Researcher: The binder covers a hydrophobic pocket and a neighbouring patch of basic residues on a riboflavin biosynthesis protein from Alphaproteobacteria.

The target sequence is: MKIFNSLHQINKNFKKNSITVGNFDGIHKGHQKIIKKCIKVSKKNKLNSAIVTFKPHPRYFFNKNCKSFKLTSIKTKITVMERLGADYLIFLNFNKFLSQLSPEEFIEKILVNKLNVKHLVIGYNFHFGYKRKGNIKLLKKLSQKYDYNLNIVEPVKSKNGIICNSSTIRKNLESGQYDKVKEMLGRAWQIVGKVIRGSGRGKIIGYPTANIKLKDYIIPCKGVYLTESYINGSKKNKKYYGIANIGNRPTFGGNKILLENHFFNIKKFFYGKEICINLIQFLRKEKKFVNTNKLKKQIEIDIKTAKKILKKNK

The starting design, a 65-residue minibinder with three helices, is: MDEDVEKLVKEIDTSDLSEEQLKRLRKTLSNMIFHLIVLGGDVDLNDEDDRRFLIDSALQEVKKN

Co-folded model of the target and the binder:
């Protein structure tokens, strides 16, 4: 898969493409259906598949105060898109220029003139408007005007008939409905971040942790998770299992939400390295403890539970 | 798209906005709907928090300029 980080990296010789455009935050089963359709159409018509996304996420552009909403890192997007078999992944800089383009201007200037679109594959957002007929009618008109094919992909529903979308996944993460999150993603939810030193409290009670700030990530239900981790860029993708606590930690500048991961059977902490952490399972909600001994006993239970789950999931 | 914009505008106290600010508000909401909903599929108009995000962000942009 070839990655473009801006439009100026794309020259006039850019061949005809099957294109899909989206934020793809989460790359949930609904997104995957769209991307797979884009790839299938490209192969059928002997074109390249181009997945167009944005950085930063357009929500940040429209509101600089936006926090705690991101589902997927750039790293996770690259990894998942490559596994799906995309030919190109194109990151557009979402800036004032792009934000001010009308739908026709975006299609003409970006998709037609710069990216040479011959098939446009988009999601049909069933839940997002009063009269979706108007949006489809506009897109069909533009496809005729600029001589490309339009493919509209229906949403994916969960087992309970709920549409897979980023907003629902965020709500399920926040509420602790983590099995629903995994169902909608078709994978464990991944956090990517740089490992920082903790306060040493975990070390004092015998369970030292590698700590990660959640930054822009949606804050999942506070509590303890079974984790599977690996160092970004490792050729062997060596996996490290553990348990993580996600919760508030007092700091000089206020409270921060941290992921504090304890690795099983190793003493390495990977300070300063970028690590990918998969949340395999939600074990329990956050608890307050009267003393250190009760905290330590609960951590022992959590580790036993996690190891039993790992043994069963073979 | 225009009907989605007007639904959001009905949720806004526009008494303090000039006609020019109202025009920019509608344009900003239309562009946000296009990039975040139509293309992005990331924002859900049936979700109150997502509607609040759109409204607050558009008001901030209009009052800033």
């Amino acid at each position: 898969m070839k990655i473009f980080n801006s439009l100026h990296q794309i020259n006039k010789n850019f061949k005809k493409n099957s294109i899909t455009v989206g934020n793809f935050d989460g790359i949930h089963k609904g997104h995957q259906k769209i991307i797979k359709k884009c790839i299938k159409v490209s192969k059928k018509n002997k074109l390249n598949s181009a997945i167009v996304t944005f950085k930063p996420h357009p929500r940040y552009f429209f509101n600089k105060n936006c926090k705690s909403f991101k589902l997927t890192s750039i790293k996770t997007k690259i990894t998942v898109m490559e596994r799906l078999g995309a030919d190109y992944l194109i990151f557009l800089n979402f800036n004032k220029f792009l934000s001010q383009l009308s739908p026709e201007e975006f299609i003409e200037k970006i998709l037609v003139n710069k990216l040479n679109v011959k098939h446009l594959v988009i999601g049909y957002n069933f839940h997002f408007g009063y009269k979706r007929k108007g949006n489809i009618k506009l897109l069909k008109k533009l496809s005729q005007k600029y001589d490309y094919n339009l493919n509209i992909v229906e949403p994916v529903k969960s087992k309970n008939g709920i549409i897979c979308n980023s907003s629902t996944i965020r709500k399920n993460l926040e509420s602790g409905q983590y099995d629903k999150v995994k169902e909608m993603l078709g994978r464990a939810w991944q956090i990517v971040g740089k490992v920082i030193r903790g306060s040493g409290r975990g070390k004092i009670i015998g369970y030292p942790t590698a700590n990660i700030k959640l930054k822009d990530y949606i804050i999942p239900c506070k509590g303890v998770y079974l984790t599977e981790s690996y160092i970004n860029g490792s050729k062997k993708n060596k996996k490290y299992y553990g348990i993580a606590n996600i919760g508030n930690r007092p700091t000089f500048g206020g409270n921060k939400i941290l992921l504090e991961n304890h690795f099983f059977n190793i003493k390495k902490f990977f300070y300063g390295k970028e690590i990918c952490i998969n949340l395999i399972q939600f074990l329990r909600k956050e608890k307050k403890f009267v003393n250190t001994n009760k905290l330590k006993k609960q951590i022992e239970i959590d580790i036993k539970t996690a190891k039993k789950i790992l043994k069963k999931n073979k | 798209m225009d009907e989605d914009v007007e639904k959001l505008v009905k949720e806004i106290d526009t008494s303090d906005l000039s006609e020019e600010q109202l025009k920019r508000l509608r344009k900003t909401l239309s562009n946000m709907i296009f990039h975040l909903i139509v293309l992005g599929g990331d924002v859900d108009l049936n979700d109150e928090d997502d509607r609040r995000f759109l409204i607050d962000s558009a008001l901030q942009e209009v009052k800033k300029n």

Modeller: Every structure and binding effect we discuss is computed, and none is measured. Each variant is compared with the baseline, the best design up to that point.

Researcher: In binder helix 2, Ile37 rests against target Phe128, and Val38 against target Asn135. Does Ile37Val+Val38Met raise predicted binding?

Modeller: It does, and this variant becomes the baseline. Val37 only grazes target Asn125, while Met38 lies against target Phe126 and forms a backbone-to-backbone hydrogen bond with it. Binder His35 and Leu39 also gain contacts. The helix may sit better overall, but neither substitution can be credited separately.

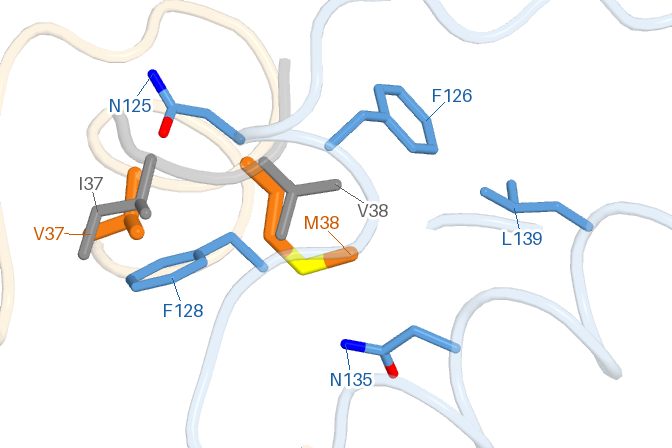
Ile37Val+Val38Met is shown near target Asn125, Phe126, Phe128 and Asn135, with old side chains gray, new ones orange and target residues blue. Dashes in these pictures mark polar contacts in a single prediction; the description keeps to bonds found in a majority of the models.

Researcher: Arg51, in binder helix 3, only brushes target Tyr130. Is Arg51Tyr a predicted improvement or a regression?

Modeller: A large regression, so the baseline stays. Tyr51 finds no lasting contact, and binder Asp49 loses its salt bridge to target Lys171. Arginine may support the acidic stretch of its own helix, though its slight target contact does not explain such a drop.

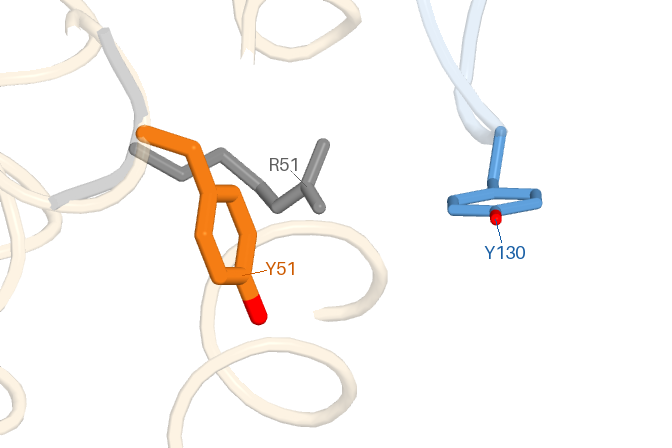
Arg51Tyr is shown with target Tyr130.

Researcher: Glu3 in binder helix 1 touches target Lys131, and Asp47 in a binder loop forms a salt bridge with target Lys171. Where does Glu3Asp+Asp47Phe stand against the baseline?

Modeller: Level in predicted binding, so it is not kept. Asp3 still touches target Lys131, and Phe47 leans on target Ser167 and Lys171. The new packing may offset the lost salt bridge, or that bridge may contribute little.

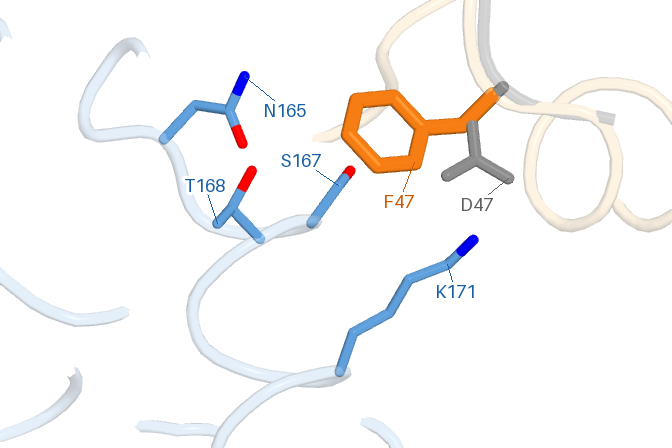
Asp47Phe is shown with target Asn165, Ser167, Thr168 and Lys171.

Researcher: Binder Gly40, in the loop after helix 2, lies just within reach of target Gly22, Asn23 and His31. Say whether Gly40His is expected to strengthen binding.

Modeller: It isn't; predicted binding falls, and glycine stays. His40 hydrogen-bonds to the backbone of target Asn23 and meets target Phe54 and Pro58, while binder His35 loses its backbone bond to that asparagine. A side chain here may crowd the loop or restrict its shape, outweighing the added contacts.

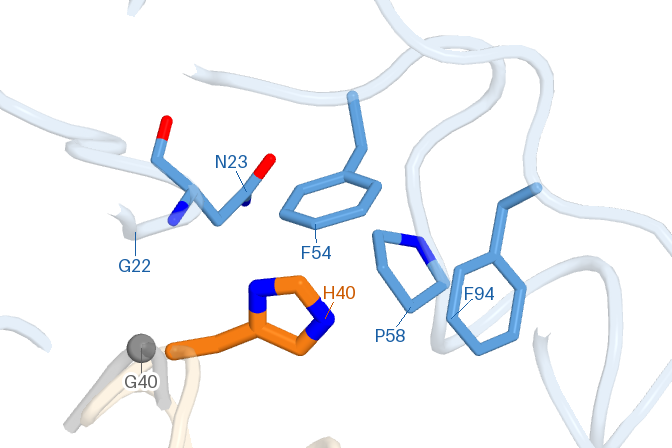
Gly40His is shown with target Asn23, Phe54 and Pro58.

Researcher: Lys7 in binder helix 1 lies against target Tyr130. Does Lys7Leu improve on the baseline or set it back?

Modeller: It sets predicted binding back and is dropped. Leu7 still meets the tyrosine, and other binder residues gain contacts there, but binder Glu3 leaves target Lys131 and binder Leu39 leaves target Phe54. Gathering around the tyrosine may compromise the fit elsewhere.

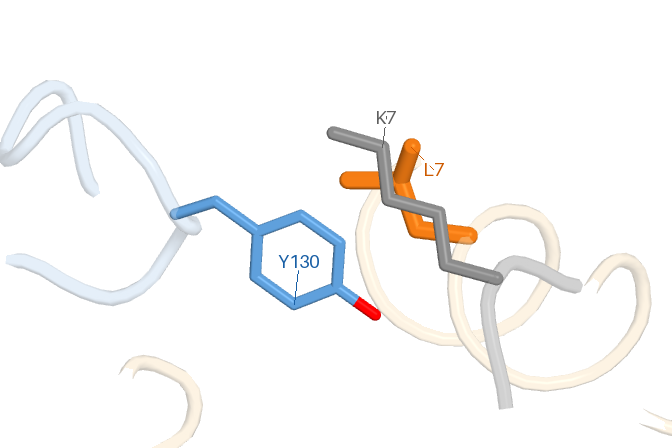
Lys7Leu is shown beside target Tyr130.

Researcher: His35 in binder helix 2 touches target Phe62, Phe94 and Ser99 and hydrogen-bonds to the backbone of target Leu98. Binder loop residue Asp42 hydrogen-bonds to target His57 and forms salt bridges with target Arg59 and Arg170. Where does His35Met+Asp42Asn land?

Modeller: Far behind the baseline in modelled binding, so both are discarded. Met35 touches target Phe94 and Phe106 without histidine's hydrogen bonds. Asn42 merely rests against target His57. Losing the charge between two arginines is a plausible cause, but the pair leaves the blame undivided.

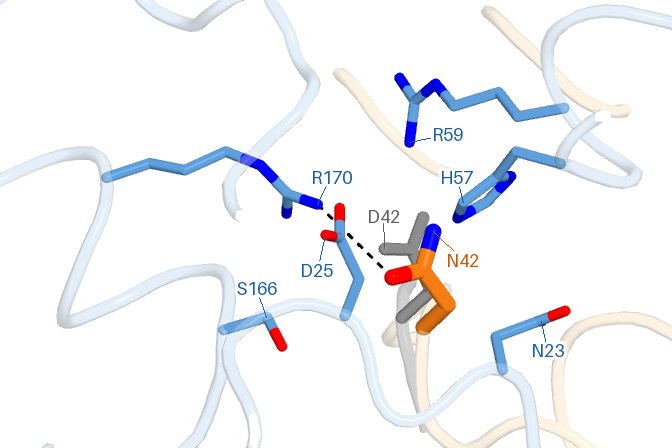
Asp42Asn is shown with target Asp25, His57, Arg59 and Arg170.

Researcher: Binder His35 therefore still sits by target Phe62, Phe94 and Ser99. Does His35Trp raise predicted binding?

Modeller: It does, and it joins the baseline. Trp35 keeps those neighbours, adds packing with target Phe54, Leu98 and Phe106, and hydrogen-bonds to the backbone of target Ser99. The larger ring probably fills this aromatic pocket more fully while still offering a hydrogen bond donor.

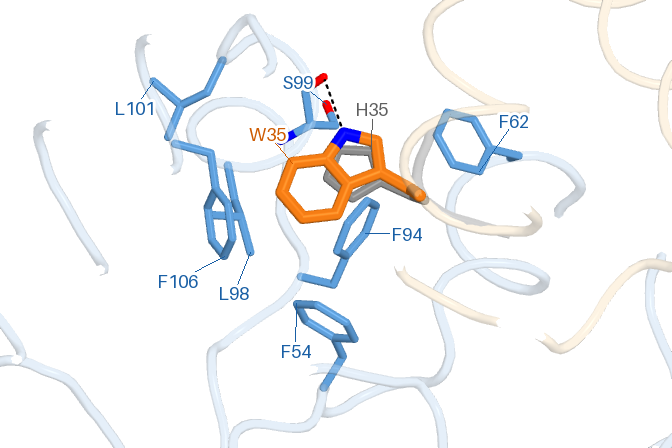
His35Trp is shown among target Phe54, Phe62, Phe94, Leu98, Ser99 and Phe106.

Researcher: Binder Asp42 pairs with target Arg59 and Arg170, but also lies near the like charge of target Asp25. Is Asp42Thr a step forward or back?

Modeller: A large step back in the predictions, so aspartate stays. Thr42 touches target His57 and makes a backbone hydrogen bond to target Arg170, but both salt bridges and the hydrogen bond to the histidine disappear. This lone substitution suggests that those attractions outweigh any repulsion from target Asp25.

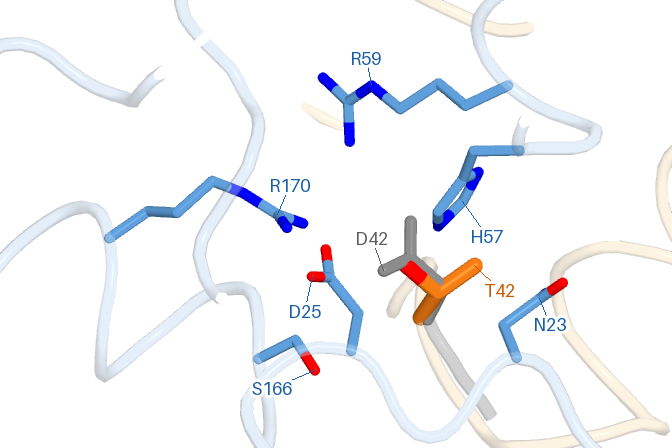
Asp42Thr is shown with target Asp25, His57, Arg59 and Arg170.

Researcher: At the binder's tip, the backbone of Met1 hydrogen-bonds to target Asn135, while binder Asp47 pairs with target Lys171. How does Met1Gln+Asp47Asn compare with the baseline?

Modeller: Computed binding is about level, and the baseline stands. Gln1 only skims target Lys131, and Asn47 hardly reaches target Ser167 and Lys171. Two variants now give up the salt bridge at binder position 47 without evident cost, so it seems dispensable.

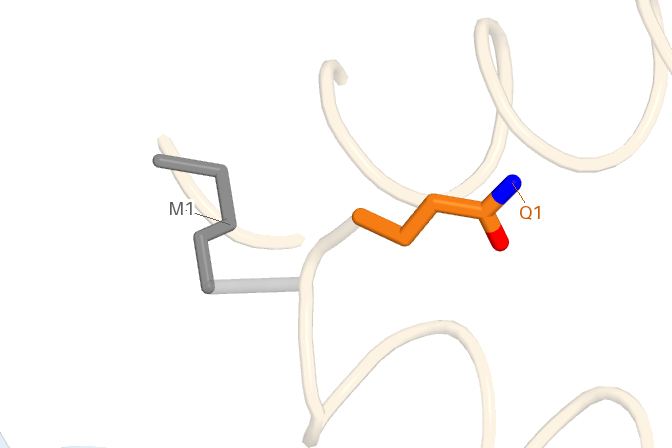
Met1Gln is shown with the old binder laid onto the new pose and no target residue near enough to draw.

Researcher: Asn31 in binder helix 2 touches target Phe62 and bonds to the backbone of target Ser99. Phe53 in binder helix 3 lies against target Arg59, Asn63 and Cys66. Say whether Asn31Arg+Phe53Tyr raises predicted binding.

Modeller: It does, and both are carried forward. Arg31 settles against target Gln100. Tyr53 stays on target Arg59 and Cys66 and adds a hydrogen bond to that arginine's backbone. Its hydroxyl may anchor a ring that already fits, although either substitution could supply the gain.

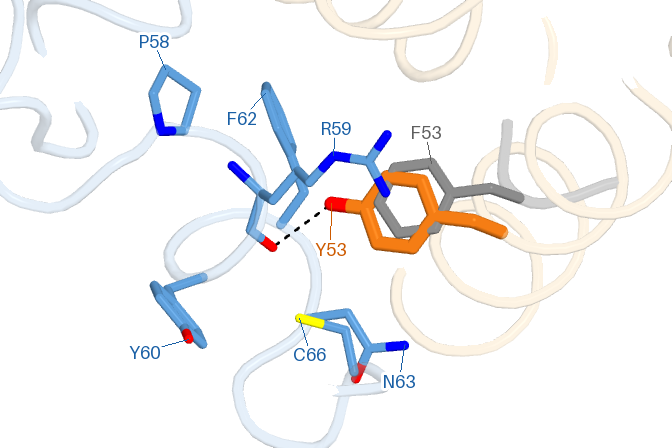
Phe53Tyr is shown with target Arg59, Asn63 and Cys66.

Researcher: Binder Glu3 touches target Lys131, and binder Trp35 fills the aromatic pocket. Is Glu3Tyr+Trp35Ile an improvement or a regression?

Modeller: A predicted regression, and it is not kept. Tyr3 contacts target Tyr130 and Lys131. Ile35 reaches target Pro58, Phe62 and Phe94 but gives up target Phe54, Leu98, Ser99 and Phe106. An underfilled pocket is the likely cost, though the effect of Tyr3 is not isolated.

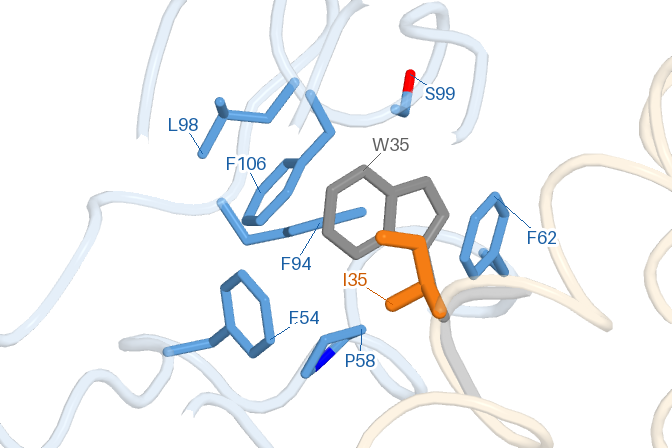
Trp35Ile is shown among target Phe54, Pro58, Phe62, Phe94 and Phe106.

Researcher: Gln60 in binder helix 3 makes only glancing contact with target Asn63. Where does Gln60Ile stand?

Modeller: Level with the baseline in predicted binding, so glutamine remains. Ile60 has the same faint contact, which suggests that the position is too peripheral for a hydrophobic side chain to help.

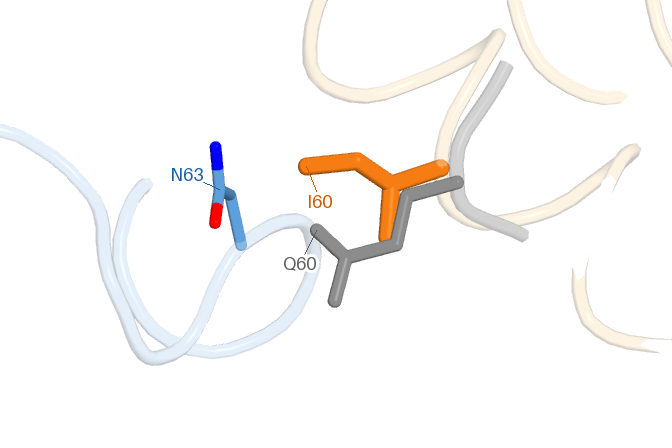
Gln60Ile is shown near target Asn63.

Researcher: Binder Asp42 engages target His57, Arg59 and Arg170, and Ser57 in binder helix 3 hydrogen-bonds to target Asn63. Does Asp42Ser+Ser57Ile increase modelled binding?

Modeller: It doesn't; it lowers it sharply, and the baseline holds. Ser42 scarcely reaches those partners, and binder Asp50 also loses its salt bridge to target Arg59. Ile57 touches target Phe62 and Asn63 without the hydrogen bond. The drop fits the other losses of binder Asp42, though Ile57 may contribute.

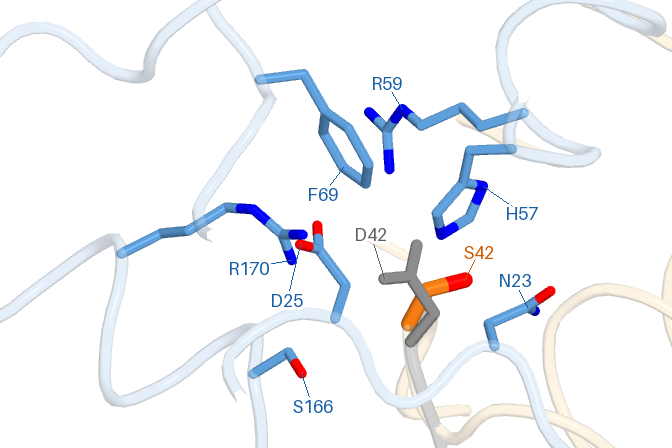
Asp42Ser is shown with target His57, Arg59, Phe69 and Arg170.

Researcher: Met32 in binder helix 2 rests on target Phe62, beside the pocket holding binder Trp35. Is Met32Ile+Trp35Phe a gain or a loss?

Modeller: A large predicted loss, so neither is adopted. Ile32 still meets target Phe62. Phe35 touches the same pocket residues as tryptophan but lacks the hydrogen bond to target Ser99, and binder Asp50 loses its bridge to target Arg59. The smaller ring, the missing bonds or a beta-branched residue in the helix could each matter; the contacts alone don't explain the size of the drop.

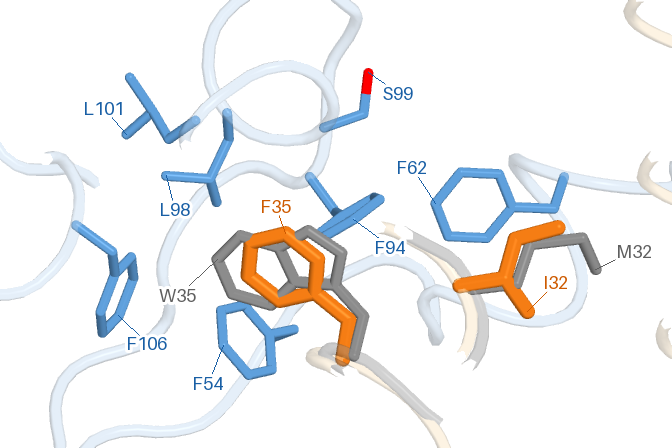
Met32Ile+Trp35Phe is shown with target Phe54, Phe62, Phe94, Ser99 and Phe106.

Researcher: Which design comes out best overall?

Modeller: The one carrying Asn31Arg+His35Trp+Ile37Val+Val38Met+Phe53Tyr. It is predicted to bind far better than the starting design, and its interface is modelled with confidence.

Its sequence is: MDEDVEKLVKEIDTSDLSEEQLKRLRKTLSRMIFWLVMLGGDVDLNDEDDRRYLIDSALQEVKKN

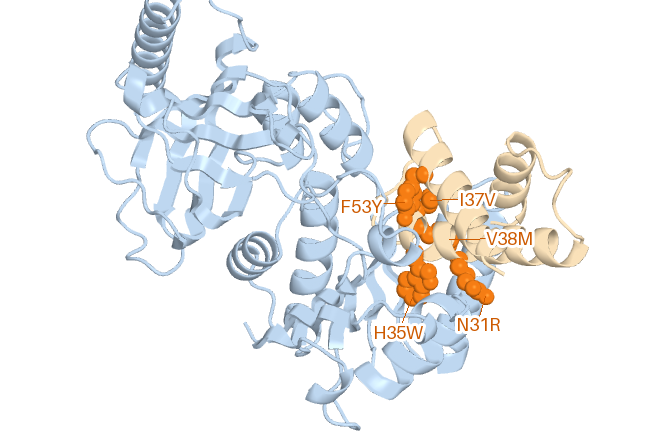
The whole final complex is shown with the target pale blue, the binder pale orange and side chains that differ from the start as orange spheres.

Researcher: What does this target want from a binder?

Modeller: The predictions favor two anchors. One is tryptophan at binder position 35, filling the phenylalanine-lined pocket and bonding to the backbone of target Ser99. The other is aspartate at binder position 42, meeting target His57, Arg59 and Arg170. Around them, binder Met32, Phe34, Leu36 and Leu39 provide hydrophobic packing. The binder pairs Val37 with Met38 and Arg31 with Tyr53 are also favored, though only assessed together.

The predictions argue against neutral replacements at binder position 42 and, less directly, smaller side chains at 35. They also favor keeping binder Gly40, Lys7 and Arg51 over the histidine, leucine and tyrosine tried there. Binder positions 1, 47 and 60 appear tolerant. Added contacts alone do not assure better predicted binding, so check what each substitution disturbs around the two anchors.